Researcher: The target is an AP2 domain-containing protein from Gammaproteobacteria.

Target sequence: MYGISRIDDPFYYTFAWRVSLRRRGKTLVKNFPDKKHGGKGKALKLAKQYRDELVAKHPPITRSEVARKLQKNNKSGVSGVCRFASVYWLADGRQRKTWYWEAIWPTAPGQSETKRFSEKKFGKEGAFAMACHARELGLAKLKGVYWAAERGLLQA

Starting minibinder: HLSAEEVRRIRDMLISEFMREVDEMFPEDEEEDETEEQEREFLAQYYMMLARFRRRLRIVERAQ

Here is the predicted structure of the unmutated complex.
Amino acid sequence: MYGISRIDDPFYYTFAWRVSLRRRGKTLVKNFPDKKHGGKGKALKLAKQYRDELVAKHPPITRSEVARKLQKNNKSGVSGVCRFASVYWLADGRQRKTWYWEAIWPTAPGQSETKRFSEKKFGKEGAFAMACHARELGLAKLKGVYWAAERGLLQA
Amino acid sequence: HLSAEEVRRIRDMLISEFMREVDEMFPEDEEEDETEEQEREFLAQYYMMLARFRRRLRIVERAQ
Repeated sequence: MYGISRIDDPFYYTFAWRVSLRRRGKTLVKNFPDKKHGGKGKALKLAKQYRDELVAKHPPITRSEVARKLQKNNKSGVSGVCRFASVYWLADGRQRKTWYWEAIWPTAPGQSETKRFSEKKFGKEGAFAMACHARELGLAKLKGVYWAAERGLLQA
Repeated sequence: HLSAEEVRRIRDMLISEFMREVDEMFPEDEEEDETEEQEREFLAQYYMMLARFRRRLRIVERAQ
């Protein structure tokens, strides 16, 4: 379910829907508690409505933003493929840090798409390879000025 | 035989289908630690899927 996850934490008595979208390096977050909104089903309906409004207010990354992000990611040696850490909390209160590879590619003028692959699930080399494949396939679908020369992806 | 536009449309469909199959086979979820054997099995399955996808692309491109 795009941008929406379930919080079921009986240890902290937390039962809610969480809307979370990543835009321009920021994570936009809002929770919809079951009790505040009249139950699990009603809370989900409101979360979906908010998610849709949030997507409309924060459009996808632009061509210039894509170029800027890829310049920052040149440290990986593969344009548009970068390694990131994710920190999250387990139900028993322990903190956990996982690593993933993220591929990003333009899909249209001013638009891009991302895919993430966990090192815990696929291993370090596997996650990297899958991210590279996703970027290659995403670029294969690309049309427009960036793709005319096959190697001019980020030049306009 | 297919026009360049038809080949492109079928290629885009095959790419989208492959990406969806990867998401379904390997869902992003709250995970448990995977064993080394499980990692190998996932990668083997992934590369089998990738090989089938590449074969289908070749067939479509040769039909142009």

Modeller: All structures here are computed, and the binding effects are predicted from them rather than measured.

Researcher: Assess whether the binder substitutions D12->N, D23->L and L50->K together damage predicted binding.

Modeller: The start has no reliable placement on the target, so its contacts are unknown. Predicted binding does suffer. This variant can't be placed either, and the start remains the working design.

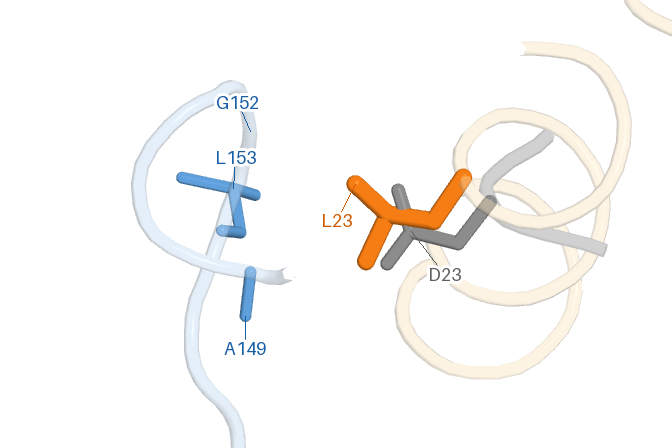
D23->L near target A149, G152 and L153, with the old side chain gray, the new one orange and target residues blue. These views use one predicted model apiece and draw its polar contacts as dashes; the description keeps to bonds found in a majority of the models.

Researcher: Is the loop variant with E31->M, D33->H and E34->Q expected to bind worse?

Modeller: Yes, worse. It removes negative charge, but there is no dependable structure to suggest a cause.

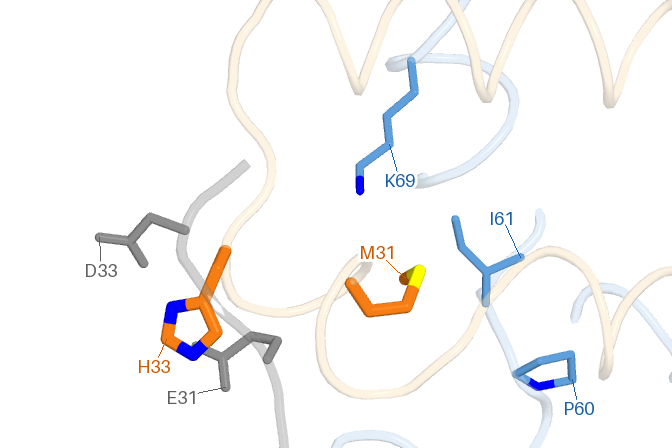
E31->M and D33->H near target P60, I61 and K69.

Researcher: Hypothetically, would D23->N alone, in helix 1, make binding worse or better?

Modeller: Worse, by prediction, with the binder's placement still uncertain.

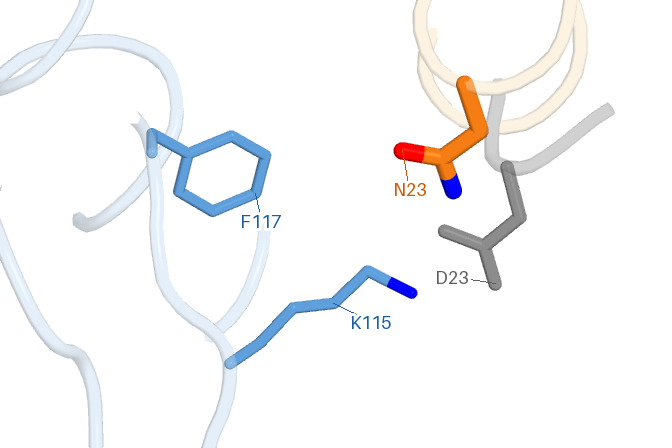
D23->N near target K115 and F117.

Researcher: Is D12->V, in the same helix, neutral for predicted binding?

Modeller: No, it's detrimental, and no trustworthy contacts show why.

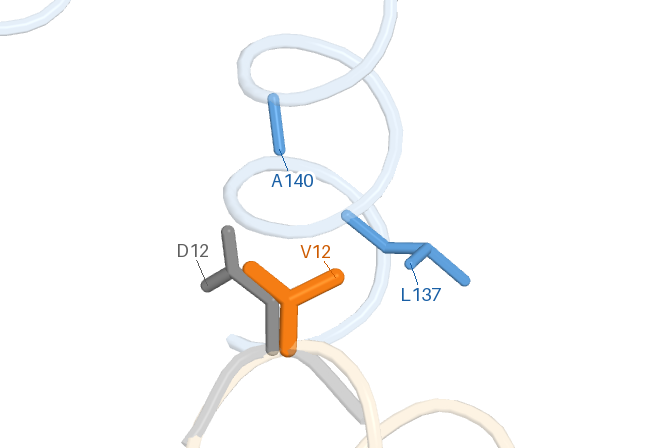
D12->V near target L137 and A140.

Researcher: Is the helix 1 variant S16->R predicted to bind more strongly?

Modeller: No, it appears to bind more weakly. Where the arginine sits against the target is unresolved.

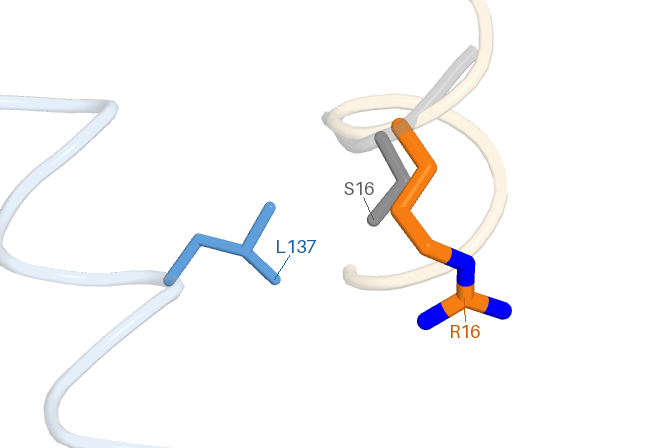
S16->R near target L137.

Researcher: Weaker or stronger: the binder with M19->E in helix 1?

Modeller: Weaker, as modelled. Losing a hydrophobic side chain may matter, though the structure is too uncertain to tell.

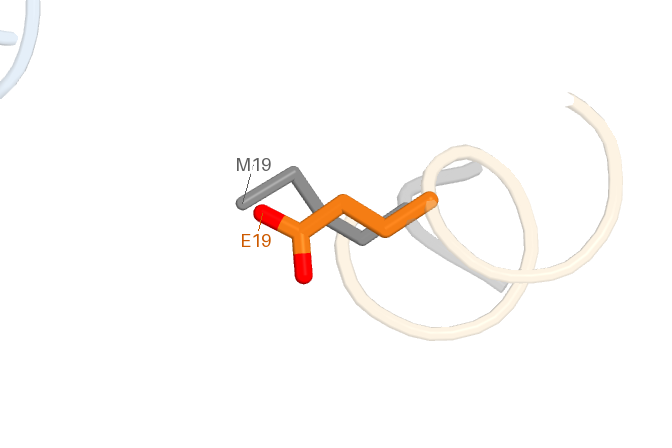
M19->E, with no target residue close enough to draw.

Researcher: Assess whether E34->W, in the loop, damages predicted binding.

Modeller: It does, again without a reliable placement. The working design is still the start.

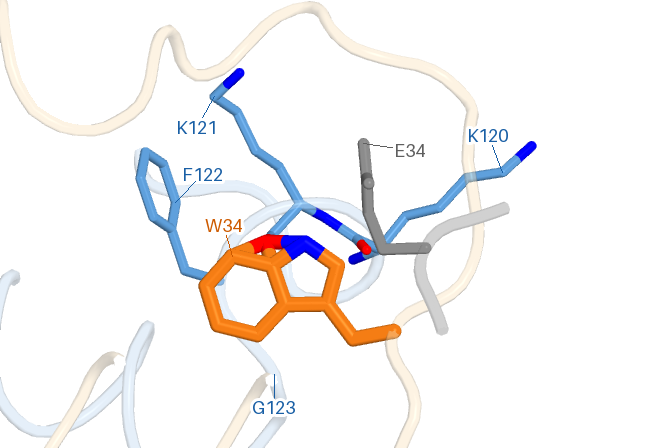
E34->W near target K120, K121 and F122.

Researcher: Is the helix 2 variant E39->Q expected to bind worse?

Modeller: No, far better, and it becomes the working design. The binder now docks convincingly, with Q39 hydrogen bonding to the backbone of target E119 and K120 and resting against target F122. Unlike a carboxylate, an amide can donate hydrogen bonds to backbone carbonyls, which probably explains the gain.

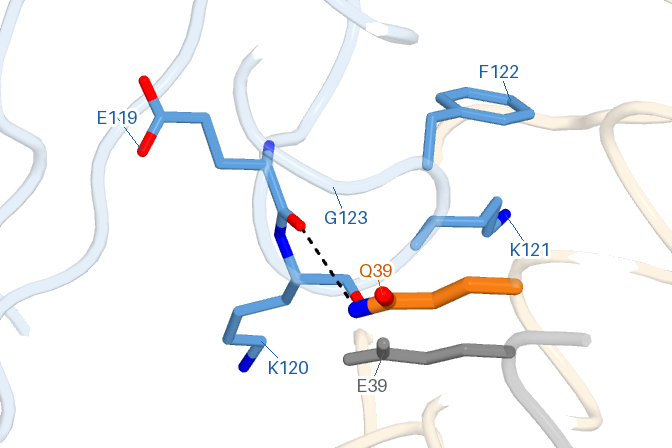
E39->Q near target E119, K120 and F122.

Researcher: F42 in helix 2 lies against target K121 and F122. Would F42->L make predicted binding worse or better?

Modeller: Better, and it is carried forward. Leucine touches the same residues, so the contacts don't explain the improvement.

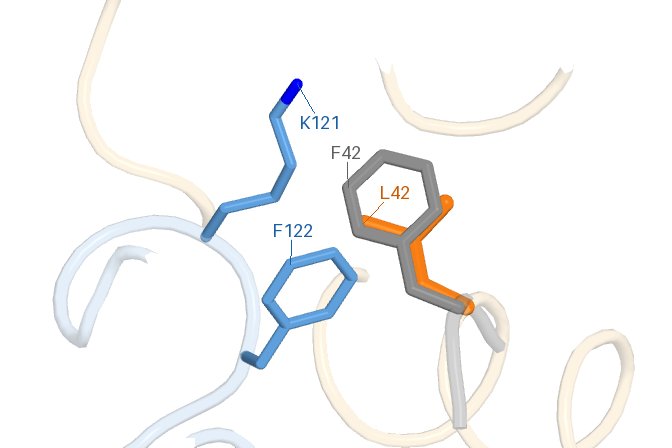
F42->L near target K121 and F122.

Researcher: F26 in helix 1 touches target F122. Is F26->L neutral for predicted binding?

Modeller: No, it's detrimental, so F26 stays. Leucine reaches target F117 as well as F122, but the binder shifts. Its M19 gains target K115 and its E34 pairs with target K121, while its P27 loses a backbone hydrogen bond to K121 and its Y47 leaves target H133. The rearrangement may cost more than it returns.

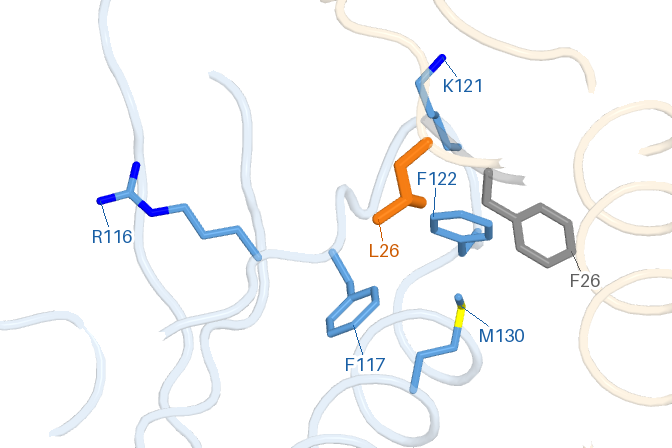
F26->L near target F117, K121 and F122.

Researcher: Binder E28 grazes target R116, Q39 bonds to the target backbone at K120, and Y46 contacts target M130 and hydrogen bonds to H133. Is the variant with E28->D, Q39->R and Y46->F predicted to bind more strongly?

Modeller: No, it appears far weaker and no longer docks reliably. Losing the Q39 amide or the Y46 hydroxyl could be responsible, but the three effects can't be separated.

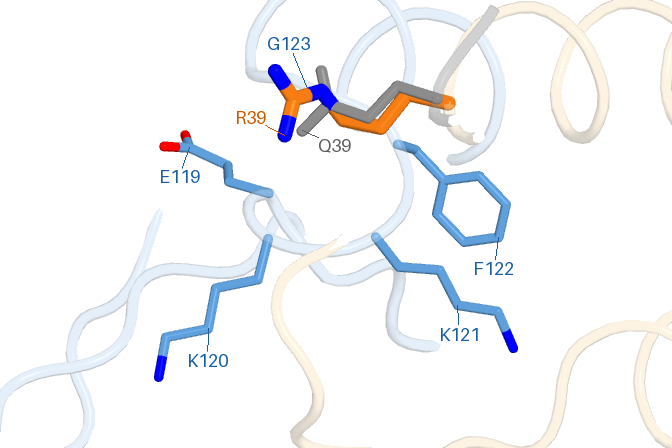
Q39->R near target E119, K120 and F122.

Researcher: Binder R11 brushes target A140 and Y146, D33 rests on target K120, and L57 has no lasting contact. Weaker or stronger with R11->K, D33->K and L57->R?

Modeller: Weaker, as predicted, and the binder shifts. K11 holds no consistent contact, while K33 and R57 only skim target K120 and L137, respectively. Repulsion between K33 and target K120 is one possible contributor.

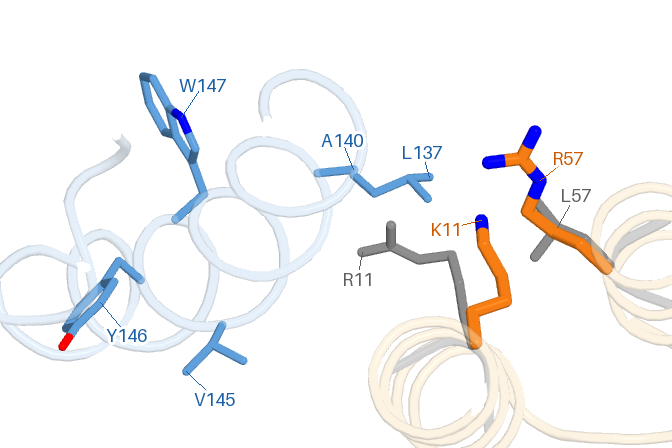
R11->K and L57->R near target L137, A140 and Y146.

Researcher: Binder S16 hydrogen bonds to target K141, F26 touches target F122, and L42 meets target K121 and F122. Assess whether S16->D, F26->L and L42->F together damage predicted binding.

Modeller: They don't; it improves, and all three enter the working design. D16 forms a salt bridge with target K141, L26 spans target F117 and F122, and F42 keeps the same partners. Binder M19, V22 and M25 gain contacts with target K115, F117 and K121, respectively. The salt bridge is a plausible contributor, since L26 and F42 each lose in the earlier single comparisons, but no variant isolates it.

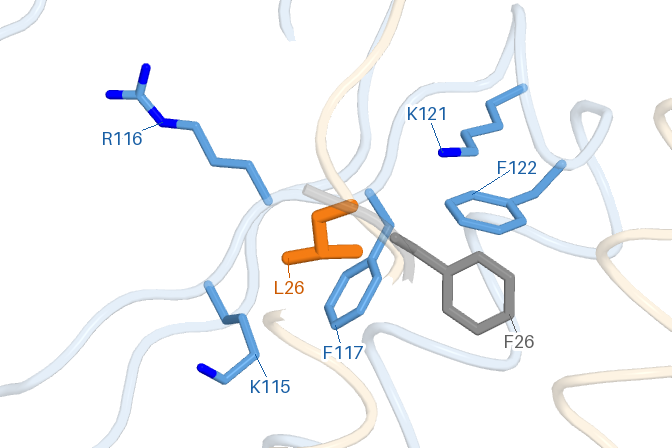
F26->L near target K115, F117 and F122.

Researcher: With L26 against target F117 and F122, is the L26->P variant expected to bind worse?

Modeller: No, about equally, and leucine stays. Proline gives up that packing and makes a backbone hydrogen bond to target K121, while binder M25 and P27 lose theirs. New contacts, including a salt bridge from binder E34 to target K120, may compensate.

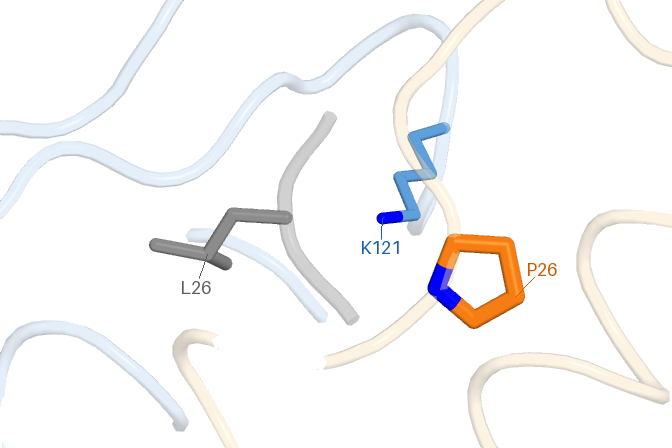
L26->P near target K121.

Researcher: Y46 in helix 2 lies on target M130 and hydrogen bonds to target H133. Would Y46->K make predicted binding worse or better?

Modeller: Far worse, with no credible docking left. Lysine probably can't replace the ring's packing or reproduce the hydroxyl's hydrogen bond.

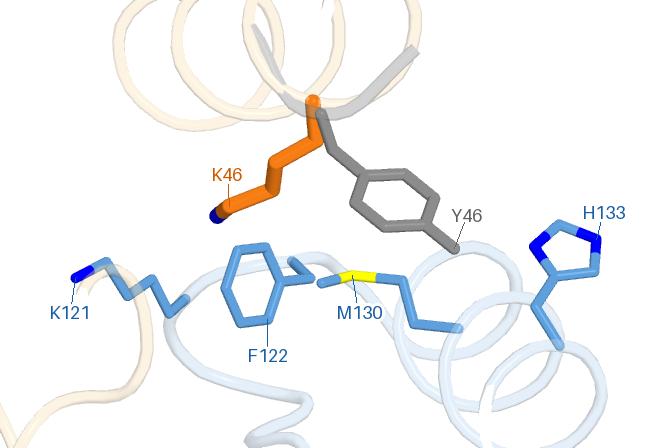
Y46->K near target F122, M130 and H133.

Researcher: Its neighbour Y47 only grazes target A129 and H133. Is Y47->N neutral for predicted binding?

Modeller: No, it's highly detrimental. Asparagine makes no stable contact, and binder D29, E30 and Q39 lose links to target K120, Y88 and E119, respectively. The tyrosine's own contacts don't explain so large a drop; it may support the binder's fold, and asparagine is a poor helix former.

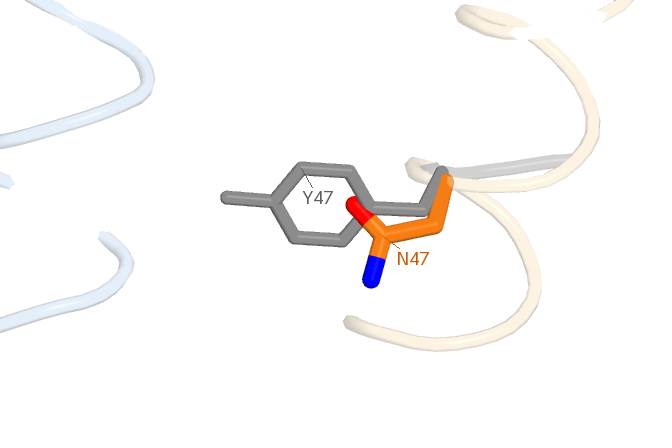
Y47->N, with no target residue close enough to draw.

Researcher: R11 in helix 1 hydrogen bonds to the backbone of target A140. Is the R11->D variant predicted to bind more strongly?

Modeller: No, it appears weaker. Aspartate merely brushes target A148, and binder E31 loses target L90. The likely problem is that a short, acidic side chain can't donate that hydrogen bond.

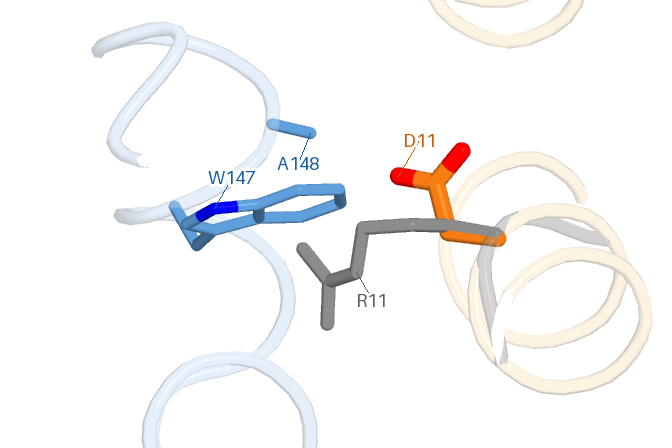
R11->D near target W147 and A148.

Researcher: Binder M19 nestles against target W105, K115 and A134. Weaker or stronger with M19->Y?

Modeller: Weaker, as modelled. Tyrosine reaches target L137 and bonds to the backbone of A134 but leaves W105. Binder V22 also loses target F117, and binder D23 its salt bridge to target K115. A rigid ring probably fits less well than flexible methionine.

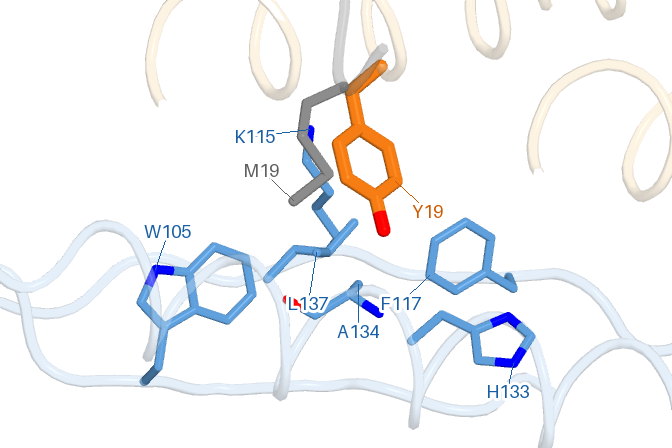
M19->Y near target W105, K115, A134 and L137.

Researcher: In the working design, D23 keeps that salt bridge to target K115. Assess whether D23->G damages predicted binding.

Modeller: It does; predicted binding suffers. Glycine has no persistent contact, and binder M19, M25 and P27 lose interactions too. The missing charge pair and a more flexible helix could both contribute.

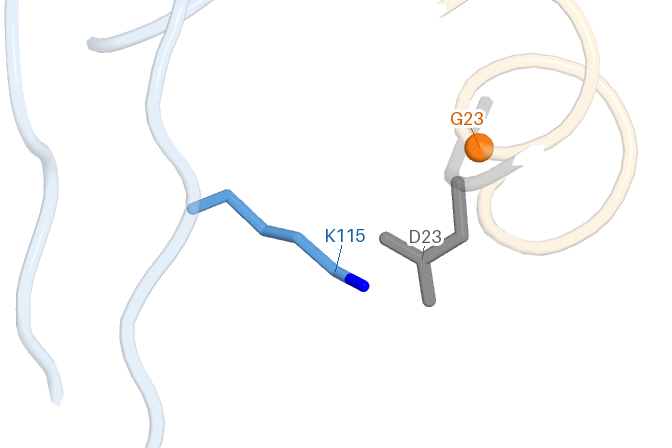
D23->G near target K115.

Researcher: Which design ranks best overall?

Modeller: The one differing from the start by S16->D, F26->L and E39->Q, with F42 restored. It is predicted to bind far better than the start, through a confidently modelled interface.

Final sequence: HLSAEEVRRIRDMLIDEFMREVDEMLPEDEEEDETEEQQREFLAQYYMMLARFRRRLRIVERAQ

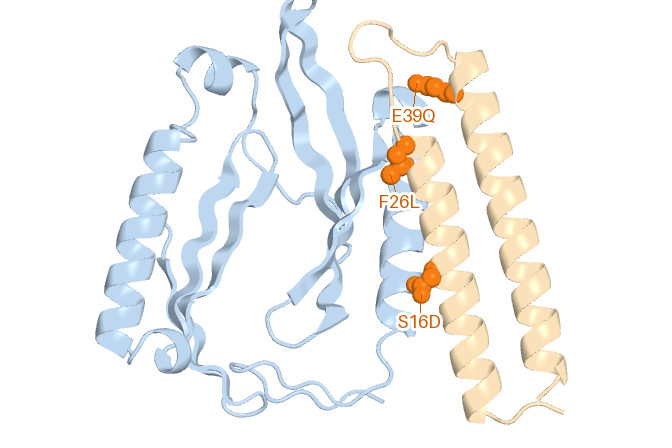
The final complex, with the target pale blue, the binder pale orange and side chains that differ from the start as orange spheres.

Researcher: What does this target want from a binder?

Modeller: On helix 2, the predictions favor glutamine at 39 for the backbone of target E119 and K120, tyrosine at 46 for target M130 and H133, and tyrosine at 47 despite its light contact. Position 42 accepts leucine or phenylalanine against target K121 and F122.

On helix 1, they favor arginine at 11 for the backbone of target A140, flexible, hydrophobic methionine at 19, and aspartates at 16 and 23 facing target K141 and K115, though D16 is supported only in combination. Binder I15, F18 and, from helix 2, F53 cover target L137, while binder V22 and L26 cover target F117. The preference at 26 appears to depend on the surrounding sequence. The acidic loop runs along target Y88, L90, R96 and K120.

The predictions argue against glutamate at 39, lysine at 46, asparagine at 47, aspartate at 11, glutamate or tyrosine at 19, and removing the negative charge at 23.